# Shaping an antibody interface with a DUF1905 protein

The target is a bacterial DUF1905 domain-containing protein. Its binding site combines strand surfaces, short helical stretches and loops rich in aromatic residues.

Target sequence: MEFRFSGEIWHWRGPSPFYFVTMPEDQCRELHEVSAAVSYGWGCVPCTVTLGDTTWQTSMFPKDGRYLVPLKAKVRRAEDVDEGMVVDLRLAVSS

Starting antibody Fv: VH: QITLKESGPTLVKPTQTLTLTCTFSGFSEDNLGIVLSWIRQPPGKALEWLASINLLFIKKNNPSLKSRLTVTKDTSKNQVVLTMTNMDPVDTATYYCARSDTGDYYVIGLDVWGQGTLVTVSS VL: DIQMTQSPSSLSTSVGDRVTITCRASQGINSYLAWYQQKPGKAPKLLIYAASNLYSGVASRFSGSGSGTDFTFTISSLQPEDVATYFCQQEKGALLTFGQGTKLEIK

Predicted complex (target, then binder):
């Protein structure tokens, strides 16, 4: 199962600096229909993400009916992206 | 490097509210997968999960106890606090703070535990 | 809730023997299962995560296998220091549940 979308990088306001792109609502609804088979713990969904020339493995975190894609510092540095920028993501969920 | 320590009263009377504090250190700031949990074990019995909180302050409570439980996190003090109302002698147990690392791709389990604190509920 | 059922509830065997403990989940949990050792008066200690991965610093005589609903924990050659209670625990759901434990003794 694959997803492609654009989103703005945003910063979680807390003591620890987390950065996310939020999956669009229509794609969240589609993923949610299969999430029980692929999720663990708190509904986290393992995925492989591609941004530009960088591909990495991570998990999406569910929040308020949406899925948050974490962008680690290593990825942001490699692709020279930061808060407020709009990026294009490709996302693969294996079952 | 990661440490957890429980603190609070060891004796509580029936109907009182129990407040336990877990003080933690050594957490990685870039590990979103960290979850802190409260777990209890009555003498000679199985472990029972009570509540969890993650670094985004999302909380889960055991549904059999959920009206009695509150978990909060104070990152500035490196503390997670459990409040449990209307204590009863059946709630006598060792109370543990533990962390799990849900990781980027695999669940690691509860890999760091506090030493535990025995809470006795008795008149 | 996902119920975890361990078997046996107690086990007495000899040093050097192979020990096998099983755990069954009431519904599929993929491989989201951990095994713990607990000695009297101590907190549990993680041994195996994700059904089959040996946690850092844990002796190689410990292993785990299985997926879905049926899981097995093995001590290849029992040592005296392995006397403890062993628990399985699932993390497929947000509601963590533990097996009732298996008390292991040396006869």
């Amino acid at each position: 199962m694959e997803f492609r979308f654009s989103g703005e990088i945003w910063h979680w306001r807390g003591p620890s600096p987390f950065y996310f792109v939020t999956m669009p609502e229509d794609q969240c609804r589609e993923l949610h229909e299969v999430s029980a088979a692929v999720s663990y713990g708190w509904g986290c969904v393992p995925c492989t993400v591609t941004l530009g020339d960088t591909t990495w493995q991570t998990s999406m975190f569910p929040k308020d009916g949406r899925y948050l894609v974490p962008l680690k510092a290593k990825v942001r540095r490699a692709e020279d992206v930061d808060e407020g920028m709009v990026v294009d993501l490709r996302l693969a969920v294996s079952s | 490097q990661i440490t957890l320590k429980e603190s609070g009263p060891t004796l509580v009377k029936p109907t009182q509210t129990l407040t336990l504090t877990c003080t933690f250190s050594g957490f990685s700031e870039d590990n979103l997968g960290i979850v802190l949990s409260w777990i209890r074990q009555p003498p000679g019995k199985a472990l029972e999960w009570l509540a969890s909180i993650n670094l985004l302050f999302i909380k889960k409570n055991n549904p059999s106890l959920k009206s009695r439980l509150t978990v909060t996190k104070d990152t500035s003090k490196n503390q997670v606090v459990l409040t449990m109302t209307n204590m009863d002698p059946v709630d006598t147990a060792t109370y543990y703070c533990a962390r799990s690392d849900t990781g980027d791709y695999y669940v690691i389990g509860l890999d760091v535990w506090g030493q535990g604190t025995l809470v006795t509920v008795s008149s | 809730d996902i119920q975890m059922t361990q078997s046996p509830s107690s086990l007495s065997t000899s040093v050097g023997d192979r020990v096998t403990i099983t755990c069954r989940a009431s519904q599929g949990i993929n491989s989201y299962l951990a095994w713990y050792q607990q000695k009297p008066g101590k907190a549990p200690k993680l041994l195996i995560y994700a059904a089959s991965n040996l946690y850092s610093g844990v002796a190689s005589r410990f292993s785990g296998s299985g997926s879905g609903t049926d899981f097995t924990f093995t001590i290849s050659s029992l040592q005296p220091e392995d006397v403890a209670t062993y628990f399985c625990q699932q993390e497929k759901g947000a509601l963590l549940t533990f097996g009732q434990g298996t008390k292991l003794e040396i006869k």

All structures and binding outcomes here are computed predictions, with nothing measured. Binder residues carry H: for the heavy chain or L: for the light chain, numbered sequentially along each; target residues have no prefix. Each trial is compared with the parent sequence, the best design so far.

## The aromatic patches

Does H:F57Y damage the interface? No, binding likely holds, and the parent sequence stays. In CDR-H2, H:Phe57 rests against Trp12. Tyrosine keeps the ring and that contact and also reaches Pro15, to no evident benefit.

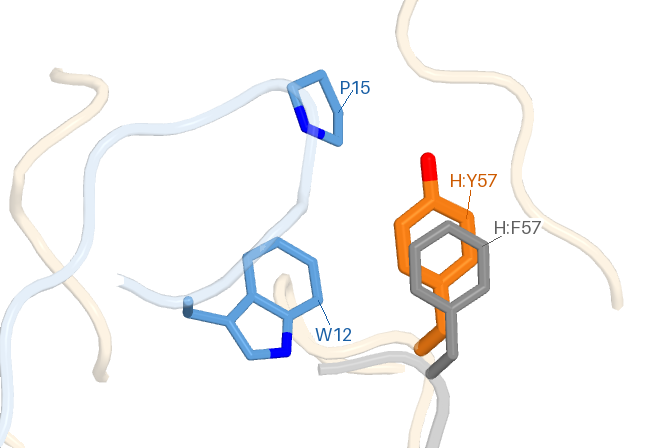
H:F57Y beside target Trp12 and Pro15, with the old side chain gray, the new one orange and target residues blue. The close-ups each come from a single predicted structure, whose polar contacts are dashed; a bond that most other predictions lack is treated as absent in the text.

Is the binder improved by H:E29L + H:L32A + L:Y32H + L:K92R? It appears not; predicted binding worsens, and the edits are dropped. In the parent sequence, H:Glu29 grazes Ser16 and Phe18, while H:Leu32 nestles against Phe18, Phe20 and Phe61. L:Tyr32 lies against Tyr40, and L:Lys92 hydrogen-bonds to the backbone of Ala36, Ser39 and Gly41. The variant cannot be placed reliably on the target, so its contacts are unknown and no single edit takes the blame.

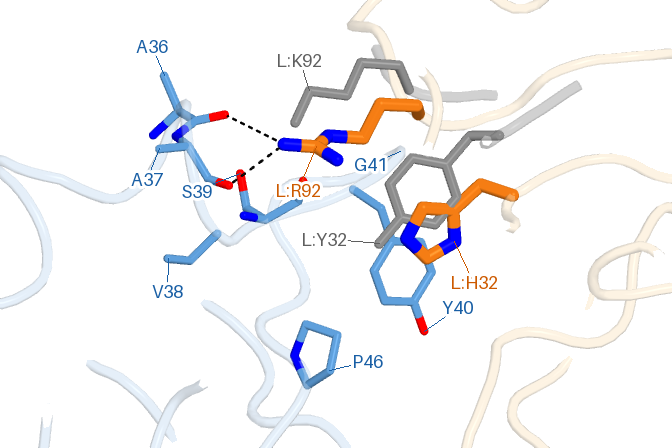
L:K92R + L:Y32H with target Ala36 through Gly41 and Pro46.

Should you worry about H:V107P? No, it is expected to enhance binding, and it is carried forward. Proline in CDR-H3 meets Tyr40 as valine does, while L:Asn30 and L:Tyr32 gain hydrogen bonds to the backbone of Ala37 and Val38, respectively. Proline restricts the backbone, which may steady the loop and help seat the light chain.

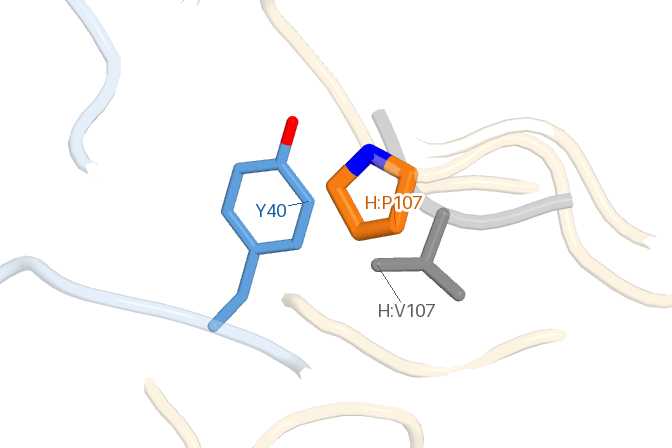
H:V107P beside target Tyr40.

Does H:I58V harm the interface? No, binding is likely unchanged, so isoleucine stays. Both branched side chains touch Trp42 from CDR-H2, suggesting that isoleucine's extra carbon adds little. A new hydrogen bond from L:Lys92 to the Ala37 backbone brings no net gain.

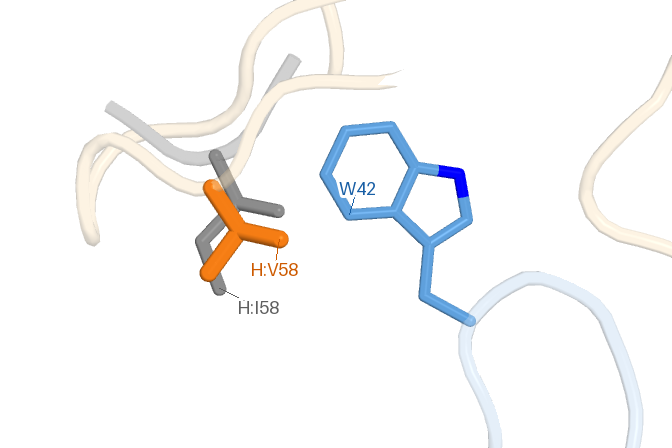
H:I58V beside target Trp42.

Does H:V35M + H:Y105S make a better binder? It appears not; the prediction hardly moves, and neither edit is kept. Methionine in CDR-H1 takes over valine's contact with Trp42. In CDR-H3, H:Tyr105 lies across Pro46, Cys47 and Gln57 and hydrogen-bonds to Ser94; serine retains only Pro46, while H:Asp104 picks up Gln57. The ring may be dispensable, or the edits may offset each other.

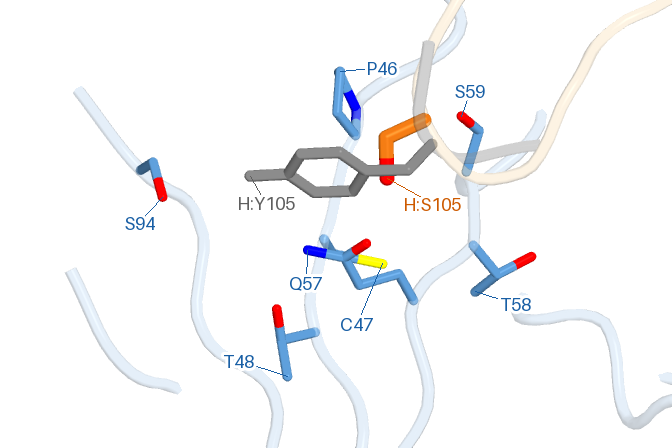
H:Y105S among target residues including Pro46, Cys47, Gln57 and Ser94.

Is H:L32P cause for concern? No, binding is predicted to improve, and the edit joins the parent sequence. Like leucine, proline offers a nonpolar surface to Phe18, Phe20 and Phe61, and it may also hold CDR-H1 in a useful shape. Elsewhere, H:Asp30 gains a salt bridge with Arg76 and the H:Gly103 backbone hydrogen-bonds to Thr58, while H:Asp104 loses its salt bridge with Lys72.

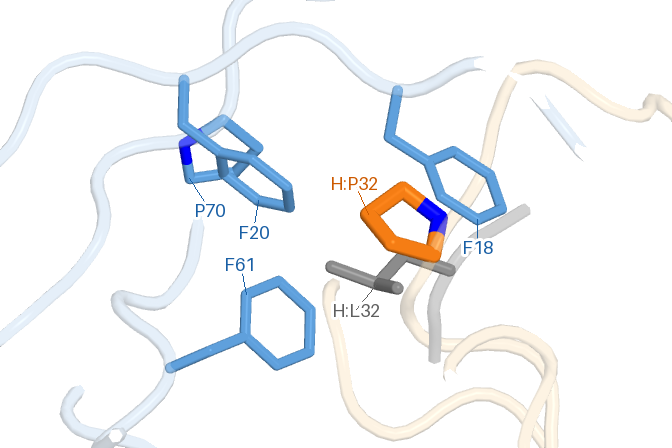
H:L32P with target Phe18, Phe20, Phe61 and Pro70.

## Around CDR-H2, CDR-H3 and CDR-L3

Does H:F57D + H:I58L + H:Y106R + L:G93T damage the interface? No, it likely benefits binding, and all four edits are kept. H:Asp57 only brushes Trp12, where phenylalanine covers Trp12 and Pro15. H:Leu58 trades isoleucine's firmer Trp42 contact for glancing ones with Trp42, Pro62 and Lys63. H:Arg106 skims Tyr40 and Ser59, where tyrosine has no consistent partner, and L:Thr93 grazes Gly41 as glycine does.

H:Leu56 gains contact with Phe61, but the H:Asp30 salt bridge disappears, as do backbone hydrogen bonds from H:Gly103 to Thr58 and from H:Asp104 to the Ser59 side chain. These contacts do not explain the gain, and no edit can be credited alone.

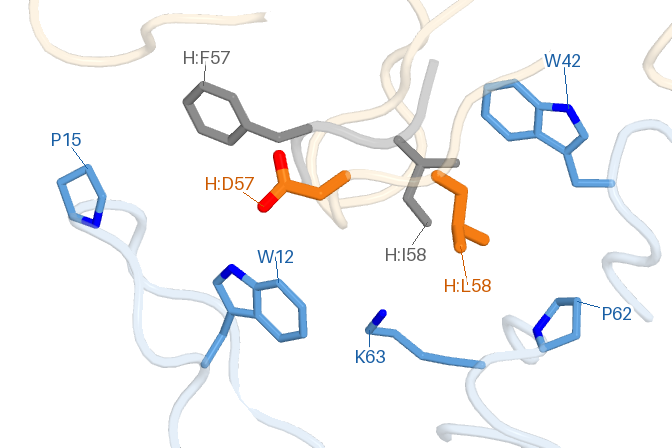
H:I58L + H:F57D with target Trp12, Pro15, Trp42, Pro62 and Lys63.

Is the binder improved by H:D104S? It appears not; predicted binding is about the same, and aspartate stays. In this parent sequence, H:Asp104 again pairs with Lys72, and it bonds backbone to backbone with Thr58 and Ser59. Uncharged serine gives up the salt bridge, and its backbone bonds to Tyr40 and Ser59. H:Glu29 loses Pro17, while H:Asp30 meets Ala73 and pairs with Arg76, perhaps compensating.

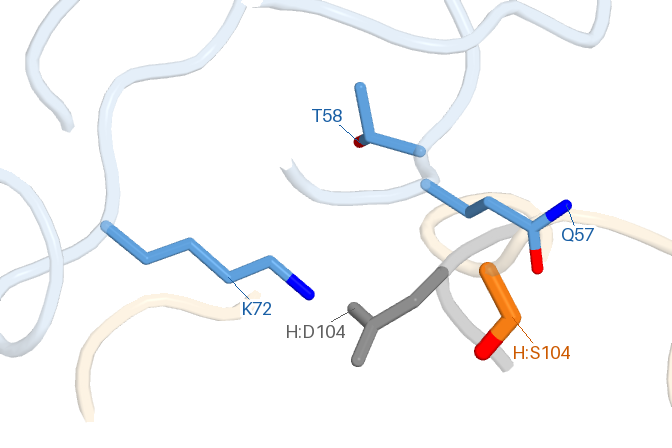
H:D104S with target Gln57, Thr58 and Lys72.

Should you worry about H:L58G + L:T93D? No, the pair is expected to strengthen binding, and both edits are carried forward. H:Gly58 stays faintly in touch with Trp42 and sheds leucine's light contacts with Pro62 and Lys63. L:Asp93, like threonine, only skims Gly41. Backbone freedom or added negative charge could matter, but the contacts reveal no cause.

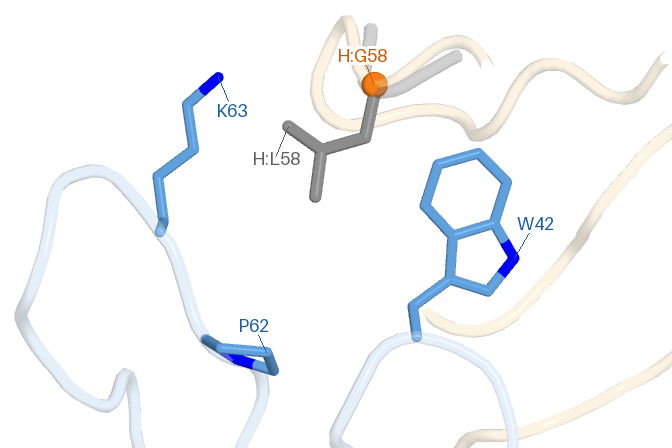
H:L58G with target Trp42, Pro62 and Lys63.

Does L:K92R harm the interface? No, binding likely holds, and lysine remains. Both long, positive residues hydrogen-bond from CDR-L3 to the backbone of Ala36 and Ser39, and both keep the main-chain bond with Gly41. H:Gly103 adds a backbone bond with Ser59. This suggests that arginine alone does not account for the second trial's setback, although the parent sequence differs.

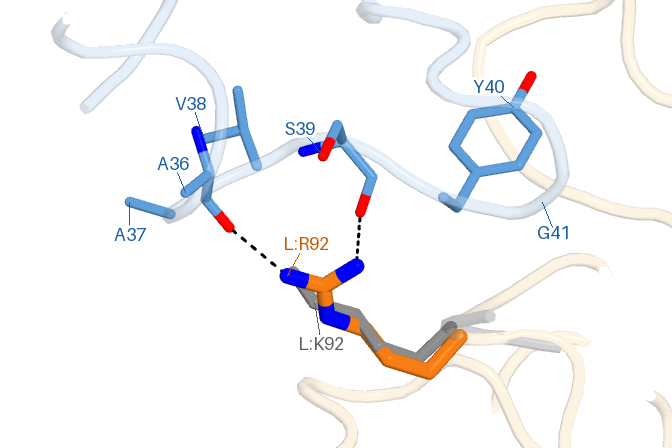
L:K92R alongside target Ala36 through Gly41.

## The Trp12 side

Does H:L56E make a better binder? It appears not; predicted binding is far worse, and the edit is dropped. In CDR-H2, H:Leu56 sits among Trp12, Phe18, Phe20 and Phe61, with its backbone bonded to Lys63. Glutamate touches and hydrogen-bonds to Trp12 but loses the rest, probably because a charged group is costly to bury among nonpolar rings.

The disturbance spreads: H:Leu55 loses Phe18, and H:Asp30 leaves Lys72 and Ala73 for Phe18. A new bond from L:Lys92 to the Ala37 backbone does not make up the loss.

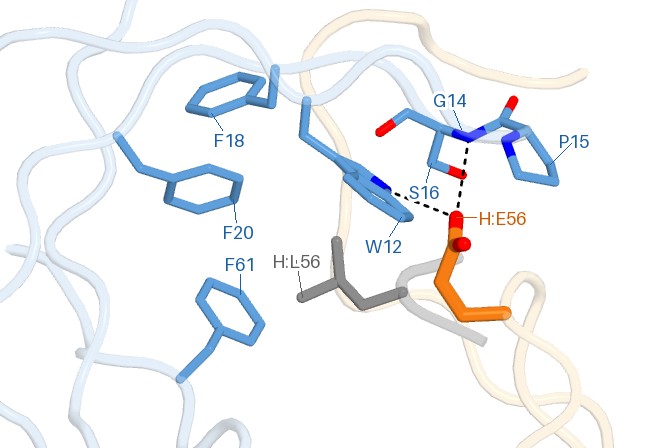
H:L56E among target residues including Trp12, Phe18, Phe20 and Phe61.

Is H:D57E cause for concern? No, it seems to leave predicted binding alone, so aspartate stays. The longer acid keeps the same charge and the Trp12 contact, and H:Gly103 gains a backbone bond with Ser59. This position may be exposed enough for either carboxylate to stay hydrated.

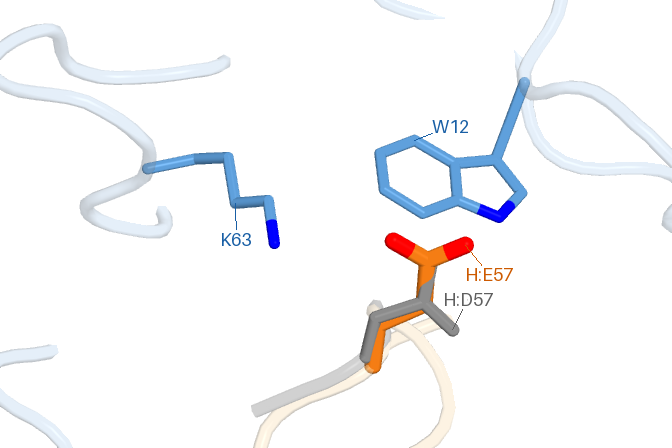
H:D57E with target Trp12 and Lys63.

## Beside Tyr40 and Gly41

Does H:D104Y damage the interface? No, binding likely holds, and the parent sequence stands. By now H:Asp104 only brushes Tyr40, Gln57, Ser59 and Lys72. Tyrosine merely grazes Tyr40 and Ser59, so its ring apparently finds no pocket to fill. L:Tyr32 gains packing against Val38.

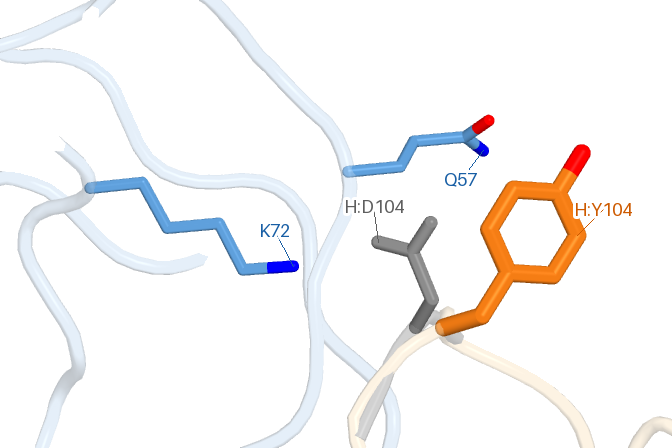
H:D104Y with target Gln57 and Lys72.

Is the binder improved by L:D93H? It appears not; modelled binding is much the same, and the edit is not kept. Aspartate and histidine both make only slight contact with Gly41, suggesting that this CDR-L3 position does not need a negative charge.

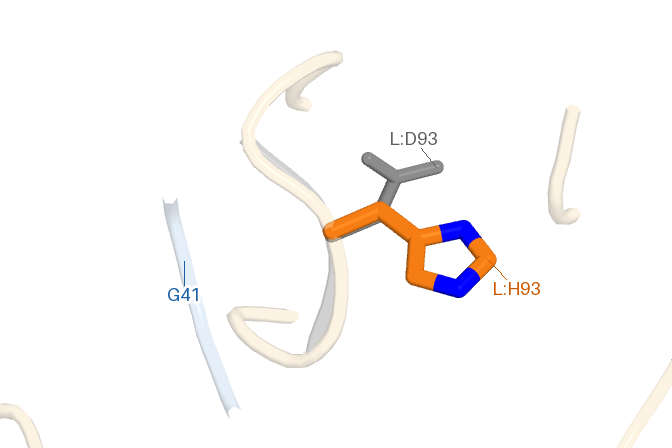
L:D93H beside target Gly41.

Should you worry about H:D104L? No, binding is predicted to stay level, and aspartate remains. Aspartate's faint contacts give way to hydrogen bonds from leucine's backbone to Tyr40 and Ser59, and L:Tyr32 again settles against Val38. With serine, tyrosine and leucine all tolerated, the side chain here seems to matter little.

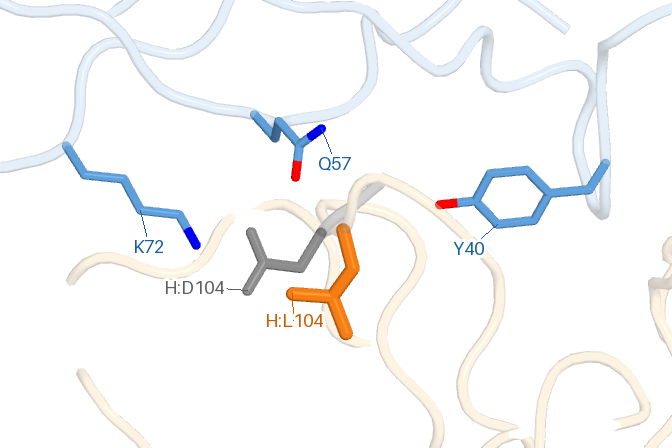
H:D104L with target Tyr40, Gln57 and Lys72.

## The whole interface

The best design carries H:L32P + H:F57D + H:I58G + H:Y106R + H:V107P + L:G93D. It is predicted to bind far better than the start, with a confidently modelled interface.

Final sequence: VH: QITLKESGPTLVKPTQTLTLTCTFSGFSEDNPGIVLSWIRQPPGKALEWLASINLLDGKKNNPSLKSRLTVTKDTSKNQVVLTMTNMDPVDTATYYCARSDTGDYRPIGLDVWGQGTLVTVSS VL: DIQMTQSPSSLSTSVGDRVTITCRASQGINSYLAWYQQKPGKAPKLLIYAASNLYSGVASRFSGSGSGTDFTFTISSLQPEDVATYFCQQEKDALLTFGQGTKLEIK

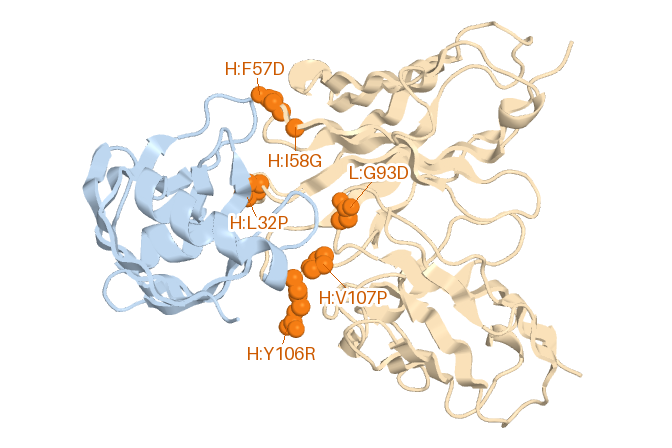
The final complex, with the target pale blue, the binder pale orange and side chains that differ from the start as orange spheres.

The predictions favor nonpolar side chains against Phe18, Phe20 and Phe61, supplied by H:Leu56 and H:Pro32, and a proline at H:107 against Tyr40. Each proline improves predicted binding as a single edit. The light chain holds the target backbone from Ala36 to Gly41 through L:Asn30, L:Tyr32, L:Glu91, L:Ala94 and L:92, where lysine or arginine serves. H:Val35, H:Asn54 and H:Lys60 surround Trp42, though no trial tests them individually.

There is more freedom at H:57, H:58, H:104 and L:93, where extra bulk shows no advantage. Above all, the predictions favor keeping negative charge away from H:56, where leucine meets the target's aromatic cluster.